The starting design was a nanobody that lay against the β-strands of its target, an SRPBCC family protein from a Chloroflexota bacterium.

Target: MHIVHVATVTDTFRSAPDRIYRVLKGVAEGHGGELEWAEVIDRTGDRLLCDFWTEIQLARGHSFRFRTRETVELDPPFQLHYRHRSGPSRGLAETISIGAASSGLARVTYRAFYASPRRPFSLLFAFFAKPVAHLFMRAHYRELRRSVERSR

Starting nanobody: QVQLQESGGGLVQAGGSLRLSCAASEHTSSIFSMGWFRQAPGKEREFVAAISWTSGSTYYADSVKGRFTISRDNAKRTQYLQMSSLKPEDTAVYYCAAKIGGYRYFSAEDVQYWGQGTQVTVSS

Computed backbone of the complex, before any changes:
């Protein structure tokens, strides 16, 4: 098994770390938002088997929707682990870590790795997946920011 | 590629103690938990203990809880399994494991790296 780094994406949020954790946990539990939501297929304690649905708006009022089947391990107090179980991204493993930064701020770090039995394939996947992962995570951070920084 | 090397196995009388070590050949930011499995002859490989590499939190199989202690030294890239009050039923090959993911749901199919194993034999 060969593991290759795909992406690390870090951002800072005006929120307490536990609020960010609760929002991300809620998405995995089926309380997702506009860009991404989950359907929980099975659950054992803090381990969920989920279908994540992402809807991308295209020009001319059309949209494209796709599904990823993932295991989510809720690792309190401030980590979540995702593993892709099917489809072209099978073998992708992702971790979100949440920590306190300076006063009133939290730091969220996304790390993605790809595991395959064939090293050349793992390197090719990581090369092409890296810019896509950055793009998607920037969009997810934008949505997360709206969720946690819209406290009124 | 990470290689895991176990050491510390051997023969011990029932009631005795052993300490297993597992060193990783290199640091990798992809590994978030490590643990131990064991396999007795004719049986399936079974979970023993796991530790979070980031927090040091631990999780144990019911059969070893209270007798075994897992620990880590991140600077040495090494995890340890202190085994006490050993029973003949603990006789097995012990395998070091490293996983991308959490420590509380440590299944063999999610393990990314395995050691080659070290024999522990507990005589009565």
């Amino acid at each position: 098994m060969h593991i290759v780094h795909v992406a690390t994406v870090t951002d800072t949020f005006r929120s307490a770390p536990d609020r960010i954790y609760r929002v991300l946990k809620g998405v995995a539990e089926g309380h997702g938002g506009e860009l991404e939501w989950a359907e929980v297929i099975d659950r054992t304690g803090d381990r969920l088997l989920c279908d994540f649905w992402t809807e991308i708006q295209l020009a001319r009022g059309h949209s494209f929707r796709f599904r990823t089947r993932e295991t989510v391990e809720l690792d309190p107090p401030f980590q979540l682990h995702y593993r892709h179980r099917s489809g072209p991204s099978r073998g992708l493993a992702e971790t979100i870590s949440i920590g306190a930064a300076s006063s009133g701020l939290a730091r969220v770090t996304y790390r993605a790795f790809y595991a395959s039995p064939r090293r050349p394939f793992s390197l090719l996947f990581a090369f092409f997946a890296k810019p896509v992962a950055h793009l998607f995570m920037r969009a997810h951070y934008r949505e997360l920011r709206r969720s946690v920084e819209r406290s009124r | 590629q990470v290689q895991l090397q176990e050491s510390g196995g051997g023969l011990v009388q029932a009631g005795g103690s052993l300490r297993l070590s597992c060193a990783a050949s290199e640091h990798t930011s992809s590994i978030f938990s490590m643990g131990w499995f064991r396999q007795a002859p004719g049986k399936e490989r079974e979970f023993v203990a796991a530790i979070s590499w980031t927090s040091g939190s631990t999780y144990y199989a019911d059969s070893v809880k209270g007798r075994f202690t897992i620990s880590r030294d991140n600077a040495k890239r090494t995890q340890y399994l202190q085994m006490s009050s050993l029973k003949p039923e603990d006789t097995a090959v012990y395998y070091c494991a490293a996983k991308i993911g959490g420590y509380r749901y440590f299944s063999a199919e999610d393990v990314q790296y395995w050691g080659q194993g070290t024999q522990v034999t507990v005589s009565s």

Every structure and outcome here was computed, and none was measured at the bench. Numbering runs sequentially along each chain, without an antibody scheme.

The binder's CDR3 made most of the contacts. Its K99, R104 and D110 paired with opposite charges on the target, while I100 and Y105 packed against the strands and their edge. From CDR1, S30 and F32 rested on the sheet. Each round modified the parent, meaning the best design up to that point.

We began with G101S in CDR3, and with it the binder was predicted to grip the target worse. The glycine had only grazed the target's E73 and H81, yet the variant had no reliable docked position. Perhaps the loop needed glycine's small size or backbone freedom.

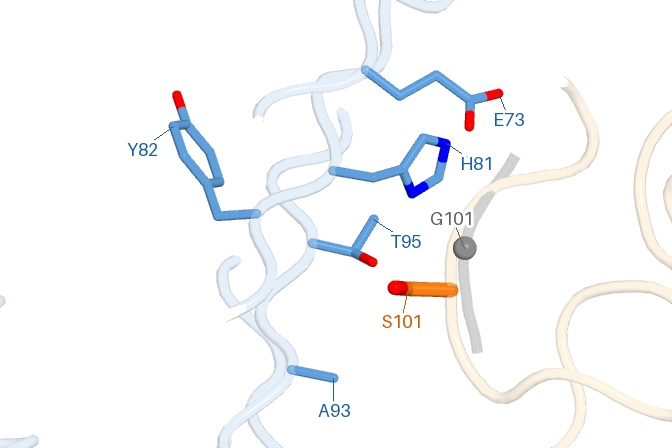
G101S near the target's E73 and H81, with the old side chain gray, the new one orange and target residues blue. Each close-up shows one of several predicted models, with close polar atoms joined by dashes; some don't hold up in repeat predictions, and the text doesn't count them.

R104Q was expected to leave the binder holding less tightly. This CDR3 arginine had formed a salt bridge with the target's D46, hydrogen-bonded to the L74 backbone and leaned on P76. Glutamine is shorter and neutral, which may explain why the complex became uncertain.

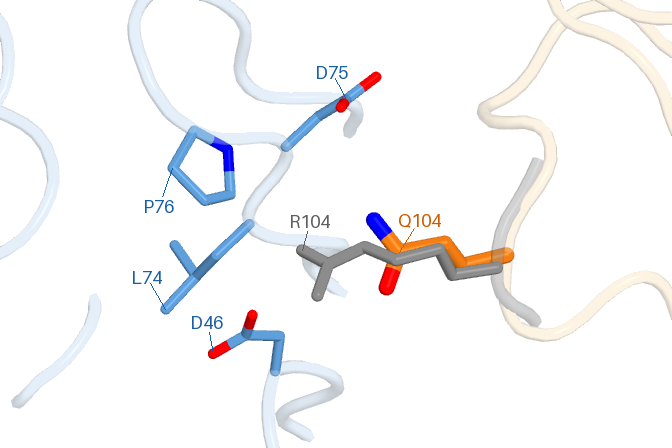
R104Q with the target's D46, L74 and P76.

With S30Y and G102L, the binder likely ranked below the parent. S30 had rested on the target's F113, and G102's backbone had hydrogen-bonded to E73. No convincing pose emerged, and either larger side chain could have caused crowding.

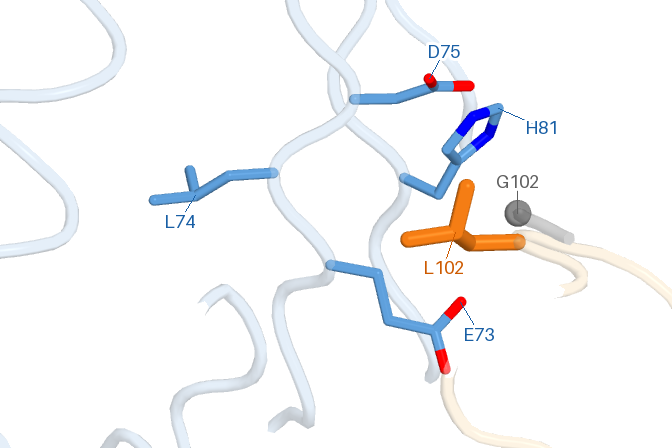
G102L with the target's E73, L74, D75 and H81.

With F32V in CDR1, the predicted grip weakened and the placement became unclear. The ring had covered the target's H81 and T95, a span that valine was probably too short to reach.

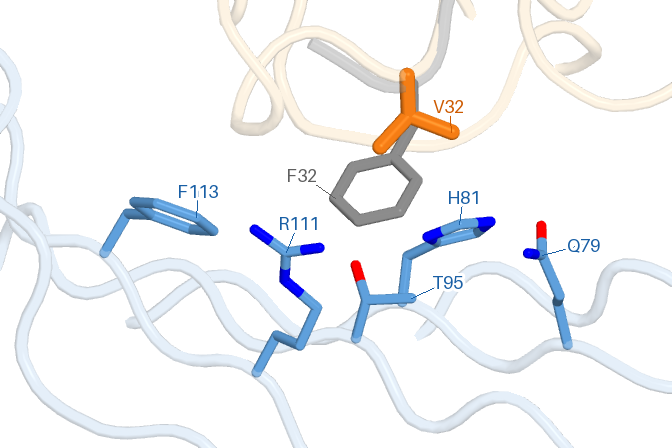
F32V with the target's H81, T95 and F113.

G101S together with Y113D loosened the predicted binding, leaving no dependable pose. The tyrosine, at the end of CDR3, had packed on the target's I3, a poor partner for aspartate. But G101S had done poorly alone, so we learned little about Y113D.

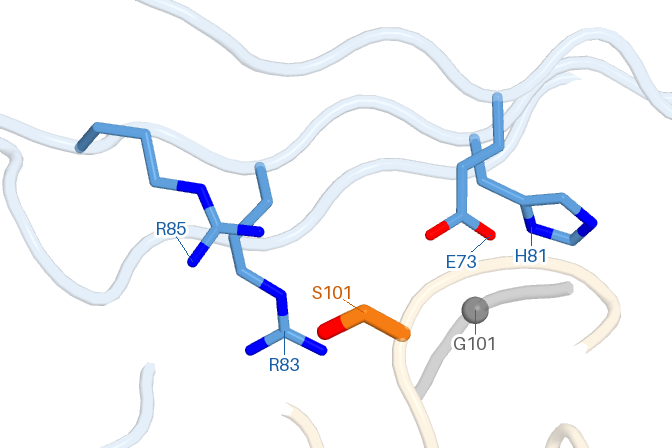
G101S near the target's E73 and H81, with the variant laid onto the parent's pose.

With D110S and Y113R, the binder likely fell behind the parent and could not be placed reliably. D110 had sat close to the target's like-charged E73 but formed salt bridges with R47, R83 and R85. Serine would give up that attraction, though the accompanying replacement beside I3 might also have mattered.

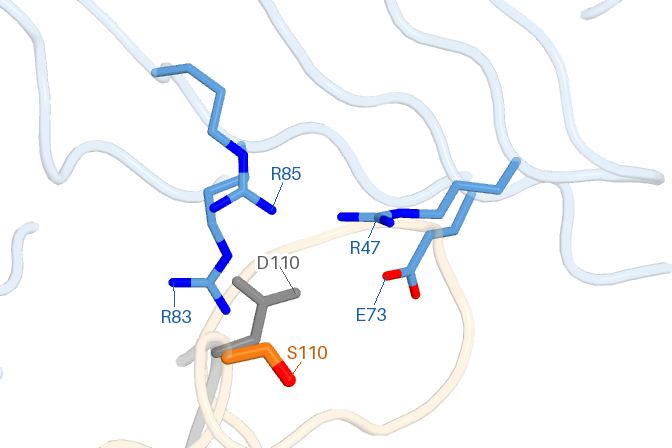
D110S with the target's R47, R83 and R85, with the variant laid onto the parent's pose.

With G102N and R104N, the modelled grip was poorer, and no clear complex formed. One asparagine added bulk where the binder's backbone met the target's E73, and the other removed the charge facing D46. Either could have been enough.

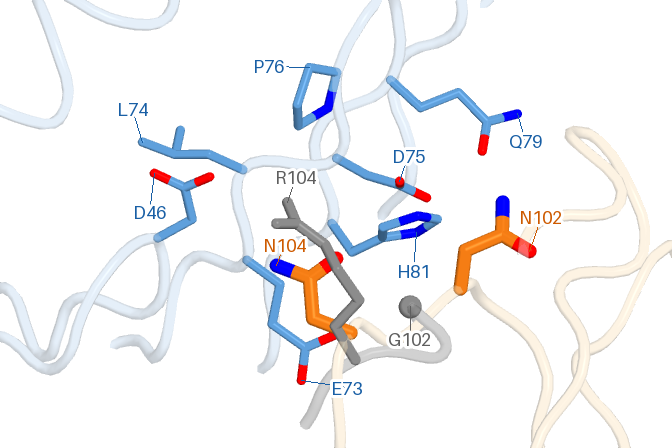
G102N and R104N with the target's D46 and E73, with the variant laid onto the parent's pose.

Y105V was computed to weaken binding. The tyrosine had lain across the target's D46, R47 and E73 and hydrogen-bonded to the backbone of T44 and D46. Valine offers neither a broad ring nor a hydroxyl, a plausible reason the pose became doubtful.

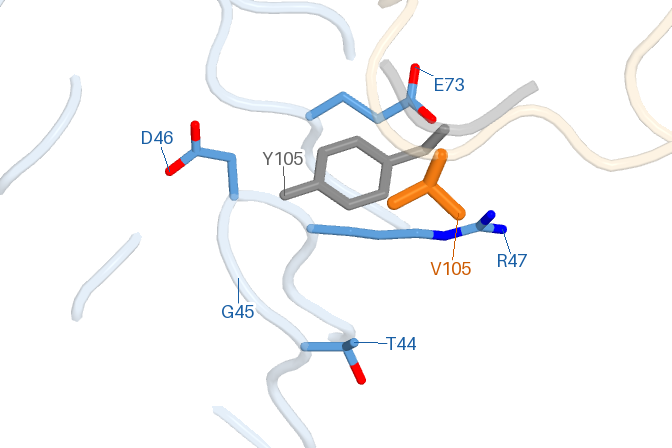
Y105V with the target's T44, D46, R47 and E73.

With Y103R and Y113F, the binder likely placed below the parent, without a trustworthy pose. Y103 had only brushed the target's D75, and phenylalanine kept the ring that had met I3. The contacts did not explain this result.

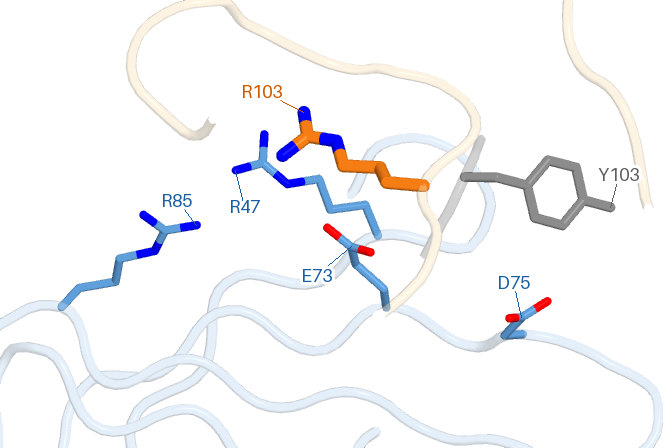
Y103R near the target's D75, with the variant laid onto the parent's pose.

With G102Q, the binder was expected to grip less well, and its position was unresolved. The glycine's bond to the target's E73 used backbone atoms, which glutamine also has. Since leucine and asparagine had appeared in lower-ranked designs too, this spot may simply have had no room for a side chain.

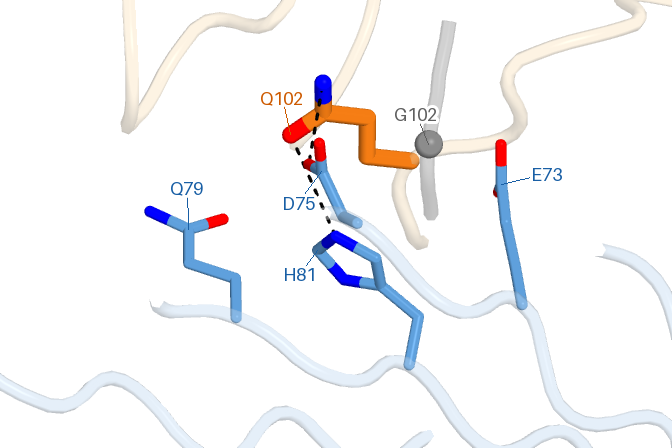
G102Q with the target's E73, D75 and H81.

G101Y and Y103W were predicted to leave the binder holding less tightly. The original residues had made only glancing contact, G101 with the target's E73 and H81, and Y103 with D75. The larger rings produced no credible pose, possibly because they distorted the loop.

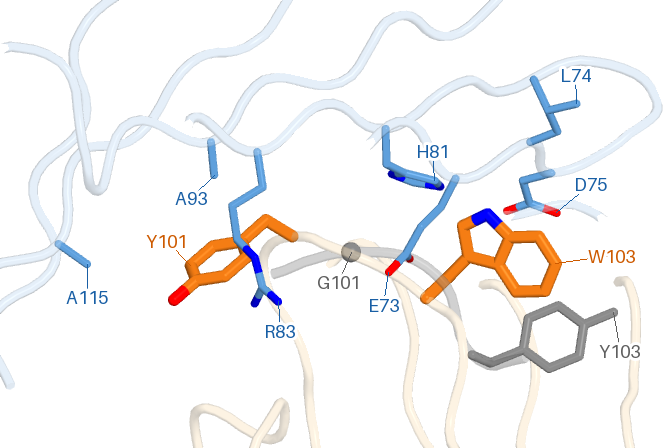
G101Y and Y103W with the target's E73, D75 and H81.

With R104S and Y105R, the binder likely ranked beneath the parent and lacked a settled position. This pair removed both the salt bridge to the target's D46 and the ring lying over it. Having an arginine one position along apparently did not compensate.

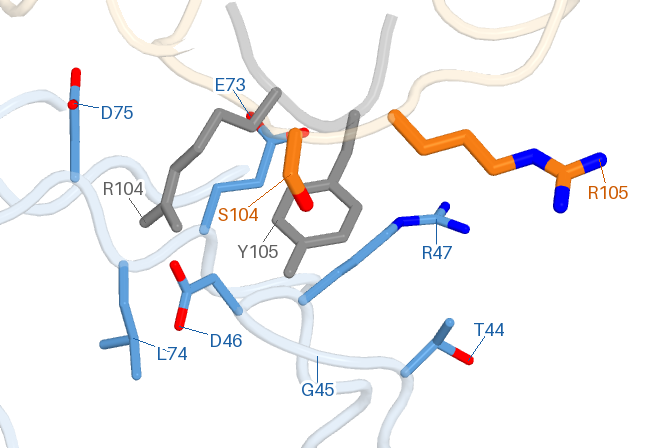
R104S and Y105R with the target's D46, R47 and E73.

With Q112E, near the end of CDR3, the binder was predicted to grip better. Glutamate kept the packing that glutamine had made on the target's I3 and added a salt bridge with R83. The likely benefit was a complementary charge on a side chain of almost the same shape. This design became the parent.

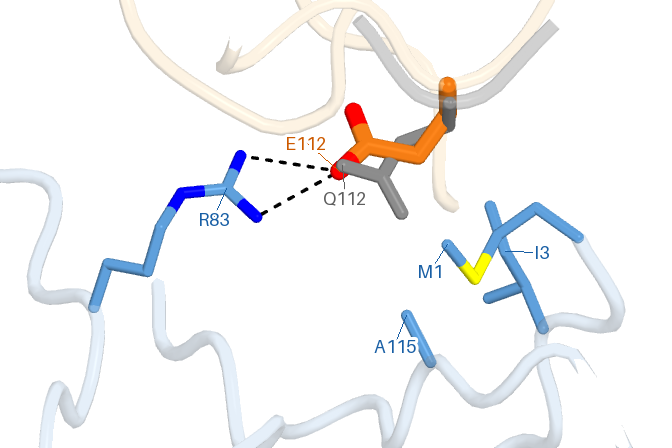
Q112E with the target's I3 and R83.

Added to that, S29D and Y113H were expected to leave the binder holding far more tightly. In CDR1, S29 had skimmed the target's F113, and D29 lightly touched R111 as well. The binder's F32 also gained packing on R111, while its H113 made less contact with I3 than the tyrosine had. An acid near R111 may have helped, but these modest changes hardly explained so large a gain, and neither replacement was tested alone. Both were carried forward.

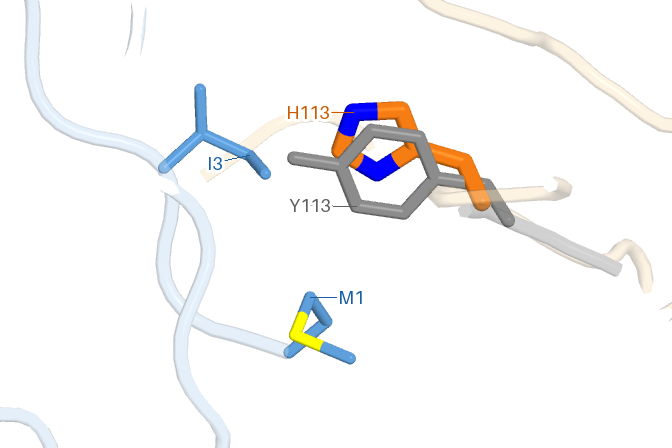
Y113H with the target's M1 and I3.

With H113K, the binder likely ranked above that new parent. Where histidine had just grazed the target's I3, lysine packed against it and hydrogen-bonded to the M1 backbone. Its long, flexible chain seemed to suit both jobs. The binder's Y105 also regained packing on E73, and the lysine was kept.

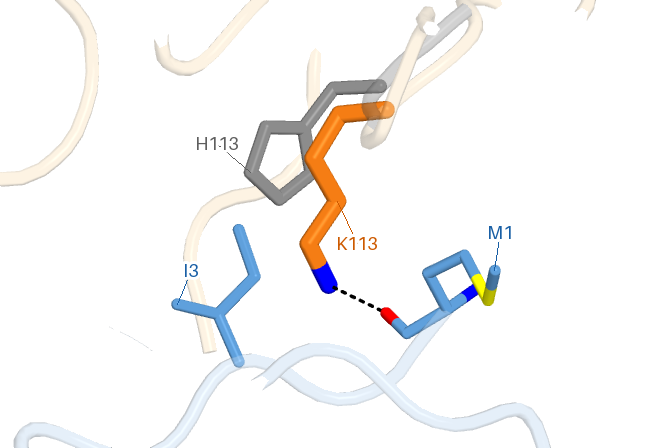
H113K with the target's M1 and I3.

With F32Y and Y105T, the predicted grip was far worse. Y32 still covered the target's H81 and T95. T105 touched R47 and hydrogen-bonded to E73, but lost the tyrosine's hold on D46. Elsewhere, the binder's I100 lost its backbone bond to R83 and its packing on F113, and K99 sat near the like-charged R47, although D110 gained a salt bridge there. The earlier valine result made position 105 the likelier cause, without clearing F32Y.

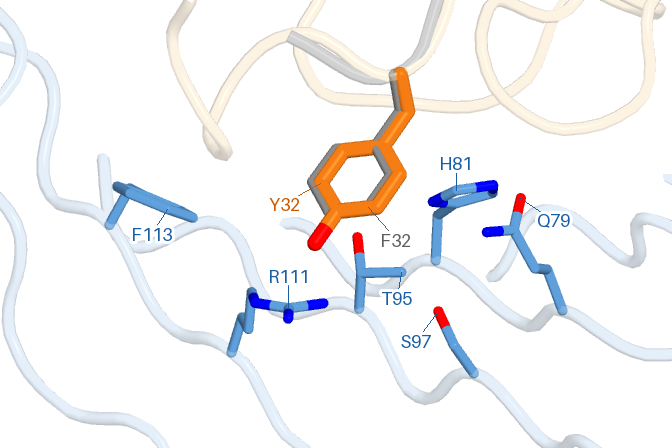
F32Y with the target's H81, T95 and F113.

I31G in CDR1 left the modelled binding much weaker. The isoleucine had scarcely touched the target's I3, and the glycine scarcely touched T95. Its neighbours changed more: F32 came off H81 and T95, and S30 left F113 to hydrogen-bond with R111, while D29 settled onto F113. We could infer that I31 had been holding the loop in shape.

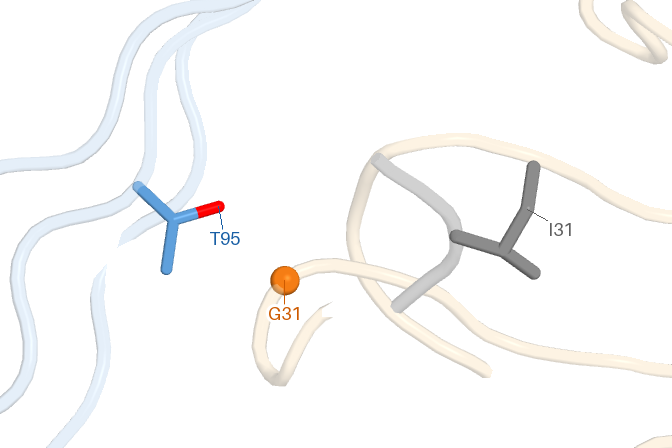
I31G near the target's T95, with the parent laid onto the new pose.

The best design overall therefore carried S29D, Q112E and Y113K. It was predicted to bind far better than the starting nanobody, with a confidently modelled interface.

Final nanobody: QVQLQESGGGLVQAGGSLRLSCAASEHTDSIFSMGWFRQAPGKEREFVAAISWTSGSTYYADSVKGRFTISRDNAKRTQYLQMSSLKPEDTAVYYCAAKIGGYRYFSAEDVEKWGQGTQVTVSS

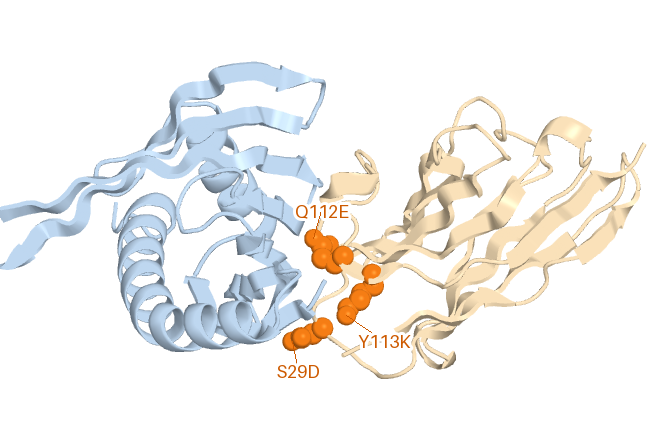
The whole final complex, with the target pale blue, the binder pale orange and the changed side chains as orange spheres.

So what did the predictions favor against this target? They favored charges matched to each patch: K99 facing the target's E73, R104 facing D46, D110 against R83 and R85, and E112 against R83. For packing, they favored an aromatic ring at binder position 32 over the target's H81 and T95, and tyrosine at 105 across D46, R47 and E73. The hydrophobic I100, never varied, lay on the target's I3, A93 and F113. Lysine at binder position 113 suited the target's N-terminus, and aspartate at 29 may have suited R111.

The replacements to avoid were those that gave the binder's G101 or G102 a side chain, took the arginine from 104, shrank the rings at 32 or 105, or cut I31 down to glycine. Even residues that hardly touched the target, such as I31 and G101, seemed necessary to hold their neighbours in place.